Reading a nanobody interface on UPF0102 protein J6X82_05395

The surface covered in this design run is a helix and a neighboring strand of UPF0102 protein J6X82_05395, from a Bacteroidales bacterium, where greasy side chains lie among charged ones. The binder is a 124-residue nanobody. All structures and outcomes here come from a structure prediction model, and no binding is measured.

Target sequence, possibly one domain of the protein: MKTKKQIVGSRGEEEACLWLIGQGHRVLRRNWRASHLELDIITIRGRTIHIVEVKTRSGDTPVAPESKVDYLKRQRLVRAAGAFMNDSLRGSLPADVEVQFDVLTVVFEEPEPRIQYFPQAFIPMYF

Starting nanobody sequence: QVQLVESGGGLVQTGDSLRLSCAASGRTSSIDVMGWFRQAPGKERELVAAIFVSSGSTYYADFAKGRFTISRDNAKNMLYLRMSSLKPEDTAVYYCAALEPTYSRSGGGYFDYWGQGTQVTVSS

Folding the sequences together gives this model.
Amino acid sequence: MKTKKQIVGSRGEEEACLWLIGQGHRVLRRNWRASHLELDIITIRGRTIHIVEVKTRSGDTPVAPESKVDYLKRQRLVRAAGAFMNDSLRGSLPADVEVQFDVLTVVFEEPEPRIQYFPQAFIPMYF
Amino acid sequence: QVQLVESGGGLVQTGDSLRLSCAASGRTSSIDVMGWFRQAPGKERELVAAIFVSSGSTYYADFAKGRFTISRDNAKNMLYLRMSSLKPEDTAVYYCAALEPTYSRSGGGYFDYWGQGTQVTVSS
């Protein structure tokens, strides 16, 4: 049985996915996992692979910096992206695609969810 | 493995309403998202509306908001698009599309399955 937090998170990832589709993204994977590494949504638009971290809140949740990804999470996301690029879809993608790390926030409120998209929420220095 | 067949297109006048239908058959249990796209002559295919199969969550392109309604009948494996207040710029071929959620078949295209399309023509 899913907890309230798991239900809200699952709905938030669905809303994010639909929103990204609406912005012209082609969804390559959702909830990609390899060993301890995980990525929420992976898309391509143009020549850019978007690694999208989804942050979901109910409307009454205290506000946190919406675009921030903490240092340890950034390191894990970069490692996961590297694993994804080497393991999946490798032959079907252009050799020199760029990889971009984005944050998308979903706040459930009436009459519809409020979405904010933060492209390039961080830039890995040597990855 | 999944076949999508659209129907309900035709010639209508500005201000009219029209309902498009899409029958899904085959191995449909793995479909995660269904949607309607359209393509006008000389333009790229664009999303009209989408719906998550499990939750019923919907998305609408800006031009469709307030005029179009996407809905689904799970028992009949039918997807619908009700279009109202139609305008000449809504003239296009409308396509039903479906996206699988599983990693065994990554999205090789924008959506994994496509119908043949149905023509909607809105005269002034």
């Amino acid at each position: 049985m899913k907890t309230k937090k798991q239900i809200v998170g699952s709905r938030g990832e669905e809303e994010a996915c639909l929103w990204l589709i609406g912005q012209g993204h082609r969804v390559l994977r959702r909830n990609w996992r390899a060993s301890h590494l995980e990525l929420d949504i992976i898309t391509i638009r143009g020549r850019t692979i978007h690694i999208v971290e989804v942050k979901t809140r109910s409307g009454d949740t205290p506000v946190a910096p919406e675009s921030k990804v903490d240092y340890l999470k950034r390191q894990r996301l970069v490692r996961a992206a590297g694993a994804f690029m080497n393991d999946s879809l490798r032959g079907s993608l252009p050799a020199d695609v760029e990889v971009q790390f984005d944050v998308l926030t979903v706040v459930f409120e009436e009459p519809e969810p409020r979405i904010q998209y933060f492209p390039q929420a961080f830039i890995p220095m040597y990855f | 493995q999944v076949q999508l067949v659209e129907s309900g297109g035709g010639l209508v006048q500005t201000g009219d309403s029209l309902r498009l239908s899409c029958a899904a058959s085959g191995r449909t249990s793995s479909i995660d998202v269904m949607g309607w796209f359209r393509q006008a002559p000389g333009k790229e295919r664009e999303l009209v509306a989408a719906i998550f199969v499990s939750s019923g969550s919907t998305y609408y392109a800006d031009f469709a908001k307030g005029r179009f309604t996407i809905s689904r009948d799970n028992a009949k494996n039918m997807l619908y698009l009700r279009m109202s207040s139609l305008k000449p710029e809504d003239t296009a071929v409308y396509y039903c599309a479906a996206l699988e959620p599983t990693y065994s078949r990554s999205g090789g295209g924008y959506f994994d399955y496509w119908g043949q399309g149905t023509q909607v023509t809105v005269s002034s």

Residues are numbered sequentially along each chain, without an antibody numbering scheme. Every substitution is in the binder, whose three variable loops are CDR1, CDR2 and CDR3. Each trial is compared with the running best, initially the starting design.

Problem. Ser54 in CDR2 only grazes the target's Glu14. What does p.Ser54Lys do?

Solution. The ranking is essentially unchanged, and the starting design stays. Lys54 finds no lasting partner, so a nearby opposite charge does not guarantee a salt bridge.

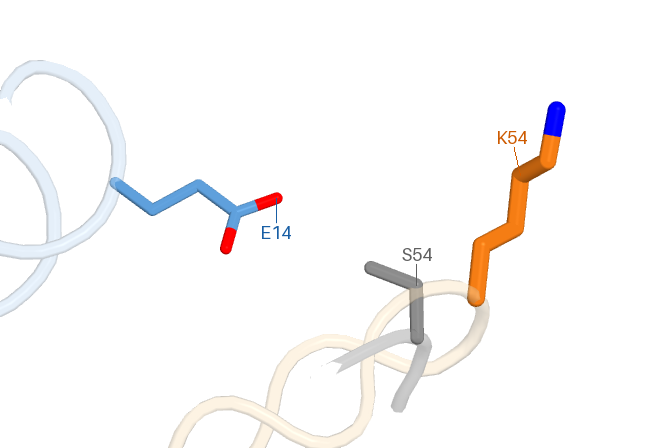
Position 54 (p.Ser54Lys) is shown with target Glu14, with the old side chain gray, the new one orange and the target's residues blue. Only one of the repeated predictions is pictured each time, with dashes for its possible hydrogen bonds; the text follows the consensus of the predictions, so the two can differ.

Problem. Thr58 in CDR2 brushes target Leu18, and Gly107 in CDR3 brushes target Arg26. How does p.Thr58Ser/p.Gly107Arg fare?

Solution. It comes out level in the prediction and is not kept. Ser58 retains the faint contact and Arg107 makes no steady one, so little changes at the interface.

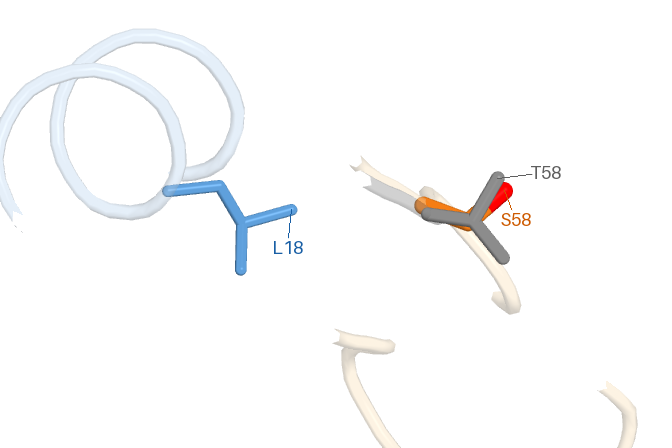
The substitution p.Thr58Ser is shown with target Leu18.

Problem. In CDR3, Tyr103 lightly touches target Arg29, while Ser106 has no steady partner. What follows from p.Tyr103Phe/p.Ser106Pro?

Solution. The variant ranks about the same and is set aside. Phe103 still skims target Arg29, and Pro106 meets target Leu93. Binder Arg105 gains a backbone hydrogen bond to target Arg26, while binder Tyr110 leaves target His25. These changes may offset one another.

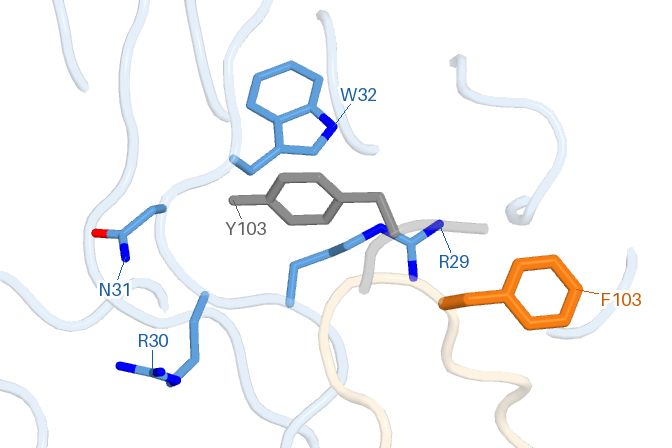
The substitution p.Tyr103Phe is shown with target Arg29, Arg30, Asn31 and Trp32.

Problem. In CDR2, Ser55 hydrogen-bonds to target Glu14, and Tyr59 lies against target Leu18, Trp19 and Gly22. What is the effect of p.Ser55Tyr/p.Tyr59Gln?

Solution. The modelled interaction gets weaker, so both are dropped. Tyr55 reaches target Ile7, Ser10, Arg11 and Glu14 but lacks the hydrogen bond. Gln59 keeps target Leu18 and Trp19 and loses Gly22. The lost bond, the lost ring at 59, or both could be responsible.

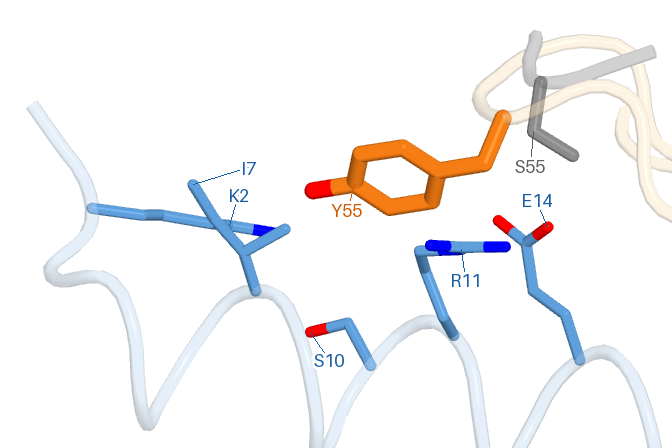
The substitution p.Ser55Tyr is shown with target Lys2, Ile7, Ser10, Arg11 and Glu14.

Problem. Leu99 in CDR3 makes only slight contact with target Ile21. What happens with p.Leu99Asp?

Solution. The design is far inferior by the score and is discarded. The model cannot place it reliably, so there are no new contacts to read. A charge is probably costly beside this hydrophobic surface, and leucine may also support the shape of CDR3.

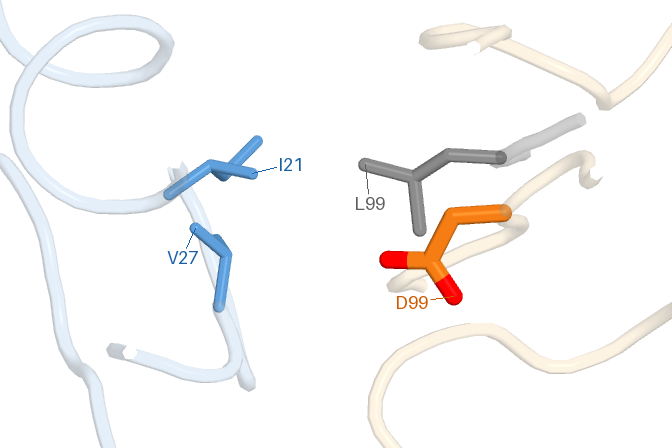
The substitution p.Leu99Asp is shown with target Ile21 and Val27.

Problem. Tyr110 in CDR3 rests on target Gly24, His25 and Arg26, where the helix turns into the strand. How does p.Tyr110Leu compare?

Solution. It ranks better and becomes the running best. Leu110 keeps target Gly24 and Arg26, and binder Gly107 gains a backbone hydrogen bond to that arginine. The smaller side chain may let CDR3 settle more comfortably against the turn.

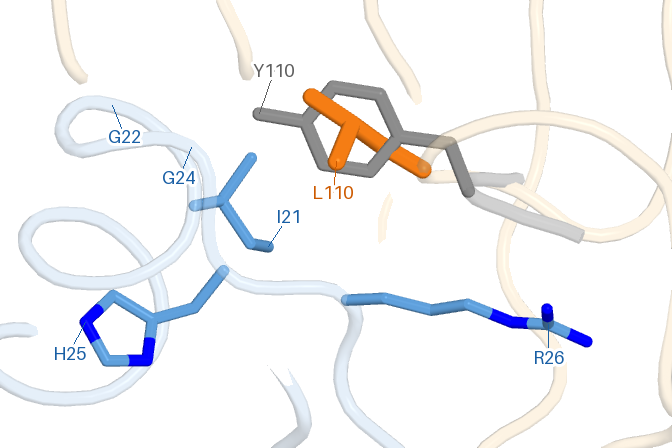
The substitution p.Tyr110Leu is shown with target Ile21, Gly22, Gly24, His25 and Arg26.

Problem. In the running best, Ser54 hydrogen-bonds to target Glu14, and Arg105 in CDR3 has a backbone hydrogen bond to target Arg26. What does p.Ser54Thr/p.Arg105Gln bring?

Solution. The prediction shows no real difference, and the running best stands. Thr54 only grazes target Glu14, and Gln105 skims target Arg26, Leu89 and Ser92. Binder Val33, Ser57 and Tyr59 also lose contact with target Leu18, Glu15 and Trp19, respectively. The contacts do not explain why these losses cost so little.

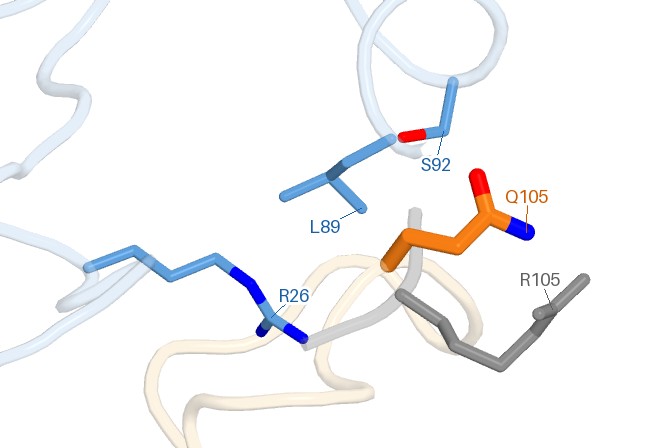
The substitution p.Arg105Gln is shown with target Arg26, Leu89 and Ser92.

Problem. Asp32 in CDR1 forms a salt bridge with target Arg30, and Tyr59 covers target Leu18, Trp19 and Gly22. Where does p.Asp32Gly/p.Tyr59Trp rank?

Solution. It ties, roughly, with the running best and is not adopted. Gly32 has no steady contact, while Trp59 holds target Leu18 and Gly22. Binder Pro101 now meets target Arg30, and binder Val33 leaves target Leu18. The salt bridge appears dispensable in this combination, and another aromatic ring seems acceptable at 59.

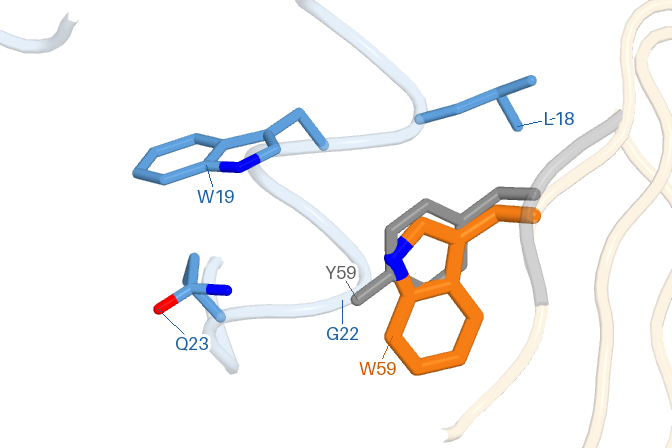
The substitution p.Tyr59Trp is shown with target Leu18, Trp19, Gly22 and Gln23.

Problem. Leu110 sits against target Gly24 and Arg26. What is the result of p.Leu110Phe?

Solution. The variant comes out behind in the prediction, and leucine stays. Phe110 touches target His25 and Arg26 but leaves Gly24, and binder Ser57 loses its hydrogen bond to target Glu15. Both tyrosine and phenylalanine trail leucine, suggesting that the ring, more than the hydroxyl, suits this spot poorly.

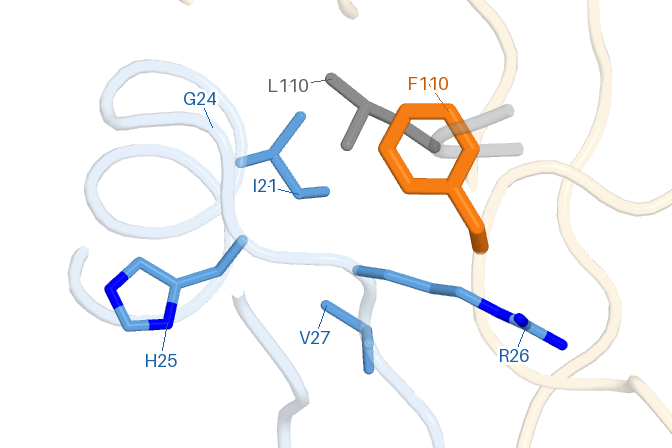
The substitution p.Leu110Phe is shown with target Ile21, Gly24, His25, Arg26 and Val27.

Problem. Phe52 in CDR2 nestles among target Glu14, Cys17, Leu18 and Arg30. How does p.Phe52Lys perform?

Solution. By the model, it is far less likely to bind, and it is rejected. No dependable arrangement of the complex emerges. Lysine could in principle pair with target Glu14, but it probably cannot replace a broad ring against Cys17 and Leu18, and it brings positive charge near Arg30.

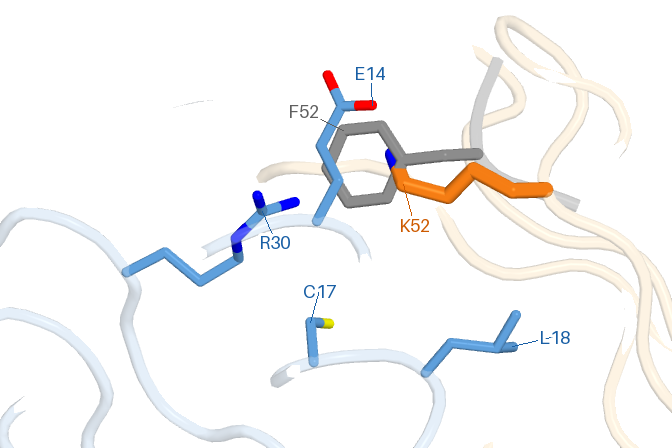
The substitution p.Phe52Lys is shown with target Glu14, Cys17, Leu18 and Arg30.

Problem. Asp32 pairs with target Arg30, and Leu99 now leans on target Val27. What comes of p.Asp32Gly/p.Leu99Gln?

Solution. The pair ranks far worse and is dropped, with the binder's placement left uncertain. Neither substitution is tested alone, but Gly32 is tolerated alongside Trp59, whereas Asp99 fares badly by itself. Suspicion therefore falls on position 99, which seems to need a hydrophobic side chain.

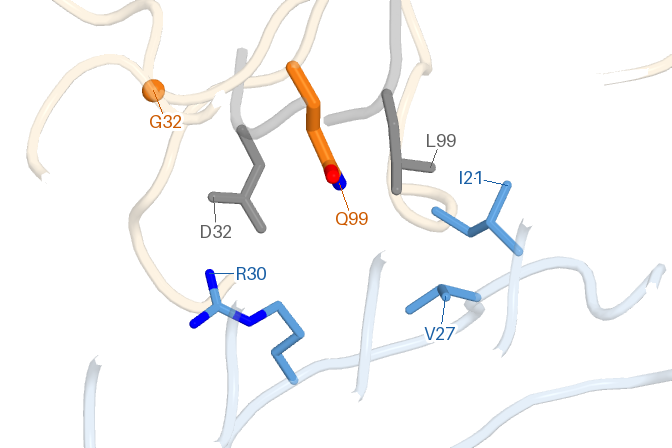
The substitutions p.Asp32Gly/p.Leu99Gln are shown with target Ile21, Val27 and Arg30.

Problem. The hydroxyl-bearing Ser55 hydrogen-bonds to target Glu14. What does p.Ser55Asp change?

Solution. The modelled interaction gets much weaker, and serine is retained. The model offers no trustworthy position for the variant. Aspartate would replace a hydrogen-bond donor with a negative charge facing a glutamate, so repulsion is the likely cause.

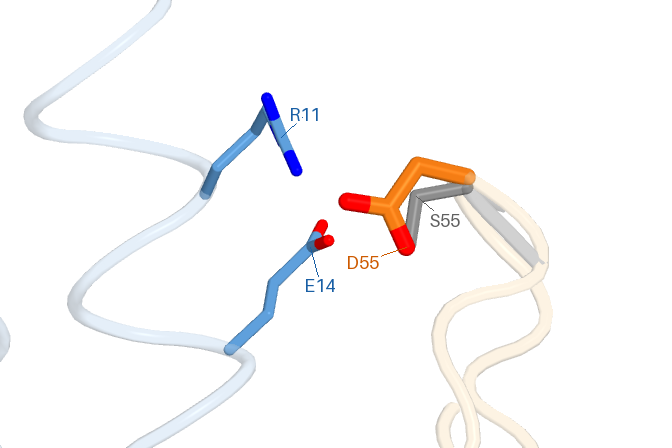
The p.Ser55Asp variant is laid onto the earlier design's pose, with target Arg11 and Glu14.

Problem. Tyr59 spans target Leu18, Trp19 and Gly22 on the helix. How does p.Tyr59Lys turn out?

Solution. It is inferior by the score and goes no further. Lys59 touches only target Leu18. Binder Val33 loses that leucine, and binder Ser54 and Ser57 lose their hydrogen bonds to target Glu14 and Glu15. Together with the glutamine and tryptophan variants, this suggests that a flat ring covers the patch better than a flexible polar chain.

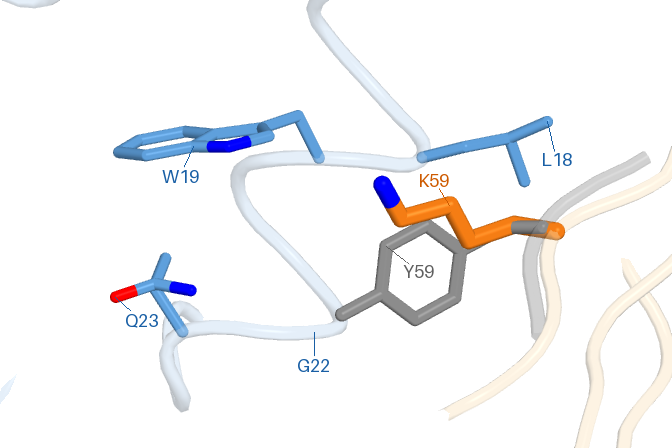
The substitution p.Tyr59Lys is shown with target Leu18, Trp19, Gly22 and Gln23.

Problem. Ser57 in CDR2 hydrogen-bonds to target Glu15, and Gly107 makes a backbone hydrogen bond to target Arg26. What does p.Ser57Thr/p.Gly107Thr do?

Solution. This design comes out ahead in the prediction, and both substitutions join Leu110 in the running best. Thr57 hydrogen-bonds to target Glu14 and presses against Glu14 and Glu15, while Thr107 just brushes target Arg26 and Ser92. Binder Leu110 gains target His25, although binder Val33 loses target Ile21 and binder Ser54 loses its bond to Glu14. Threonine's extra methyl may improve the fit at 57, but the credit cannot be divided between the two.

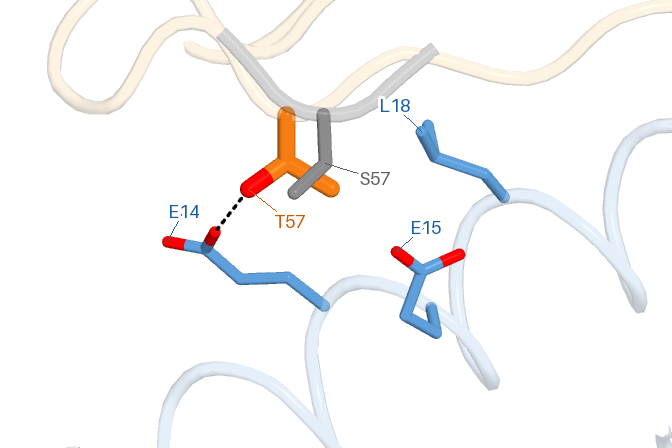
The substitution p.Ser57Thr is shown with target Glu14, Glu15 and Leu18.

Problem. Ser104 in CDR3 is in marginal contact with target Leu89. How does p.Ser104Thr rank?

Solution. It is about equal by the score, so serine remains. Thr104 sits more fully against target Leu89, but this small addition at the edge of the site apparently matters little.

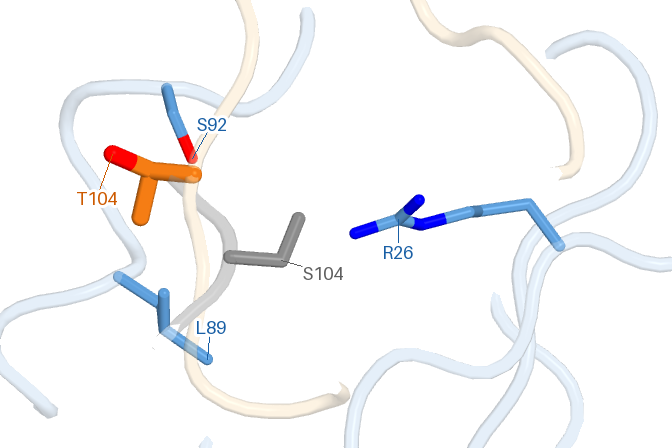
The substitution p.Ser104Thr is shown with target Arg26, Leu89 and Ser92.

Problem. Pro101 in CDR3 has a backbone hydrogen bond to target Arg29. What is the outcome of p.Pro101Ile?

Solution. The variant is more likely to bind, by the model, and takes over as the running best. Ile101 keeps the bond and lies against target Val27, Arg29 and Arg30. Binder Leu99 gains contact with target Arg26, binder Thr107 with target Leu28, and binder Ser104 forms a backbone hydrogen bond to target Arg29. Binder Asp32 loses its salt bridge. A larger hydrophobic side chain and a freer backbone probably seat CDR3 better along the strand.

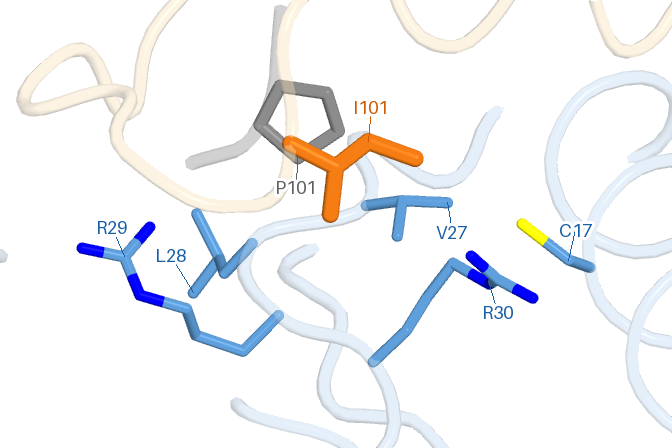
The substitution p.Pro101Ile is shown with target Cys17, Val27, Leu28, Arg29 and Arg30.

Problem. Ser106 now has a backbone hydrogen bond to target Arg26. What does p.Ser106Pro do in this setting?

Solution. The modelled interaction holds about steady, and proline is not kept. Pro106 trades the bond for contact with target Leu28 and Leu89, and binder Leu110 gains target Arg26. Binder Thr107, however, loses target Leu28 and Ser92, including a hydrogen bond to that serine's backbone. The exchange seems roughly even.

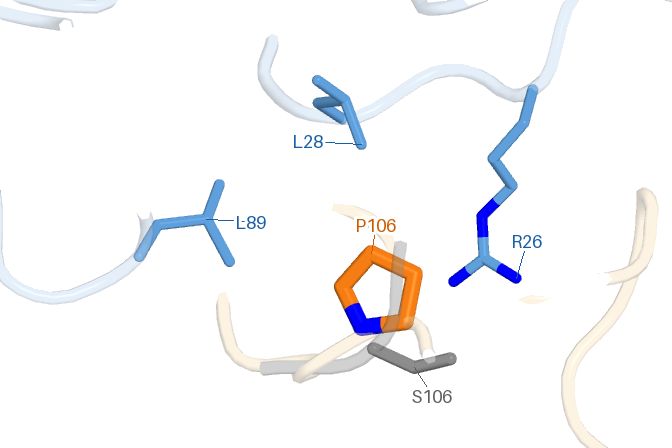
The substitution p.Ser106Pro is shown with target Arg26, Leu28 and Leu89.

The overall best carries p.Ser57Thr/p.Pro101Ile/p.Gly107Thr/p.Tyr110Leu. It ranks far better than the starting design, and the model is confident of its interface.

Final nanobody sequence: QVQLVESGGGLVQTGDSLRLSCAASGRTSSIDVMGWFRQAPGKERELVAAIFVSSGTTYYADFAKGRFTISRDNAKNMLYLRMSSLKPEDTAVYYCAALEITYSRSTGGLFDYWGQGTQVTVSS

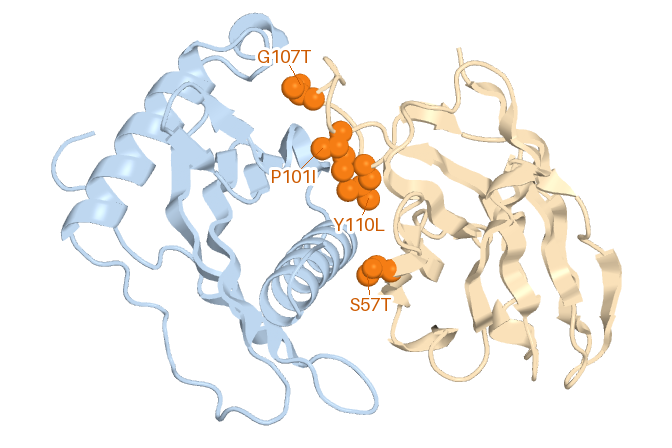
The whole final complex is shown with the target pale blue, the binder pale orange and the side chains that differ from the start as orange spheres.

On the target's helix, the predictions favor aromatic cover from binder Phe52 over Cys17 and Leu18, and from a ring at binder position 59 over Leu18 and Gly22. Beside these, small hydroxyl side chains, binder Ser55 and Thr57, suit target Glu14. Binder Val33 meets target Leu18, and binder Leu47 and Phe111 meet target Ile21, though none of the three is varied.

Along the target's turn and strand, the predictions favor aliphatic side chains at binder positions 99, 101 and 110. Target Arg26 gathers hydrogen bonds from binder residues 104, 106, 108 and 109, mostly through backbone, plus a salt bridge from binder Asp112. Binder Thr107 reaches target Leu28, Ser92 and Leu93.

The choices to avoid in the binder, by the model, are lysine at 52 or 59, aspartate at 55, a charged or probably any polar residue at 99, and an aromatic ring at 110.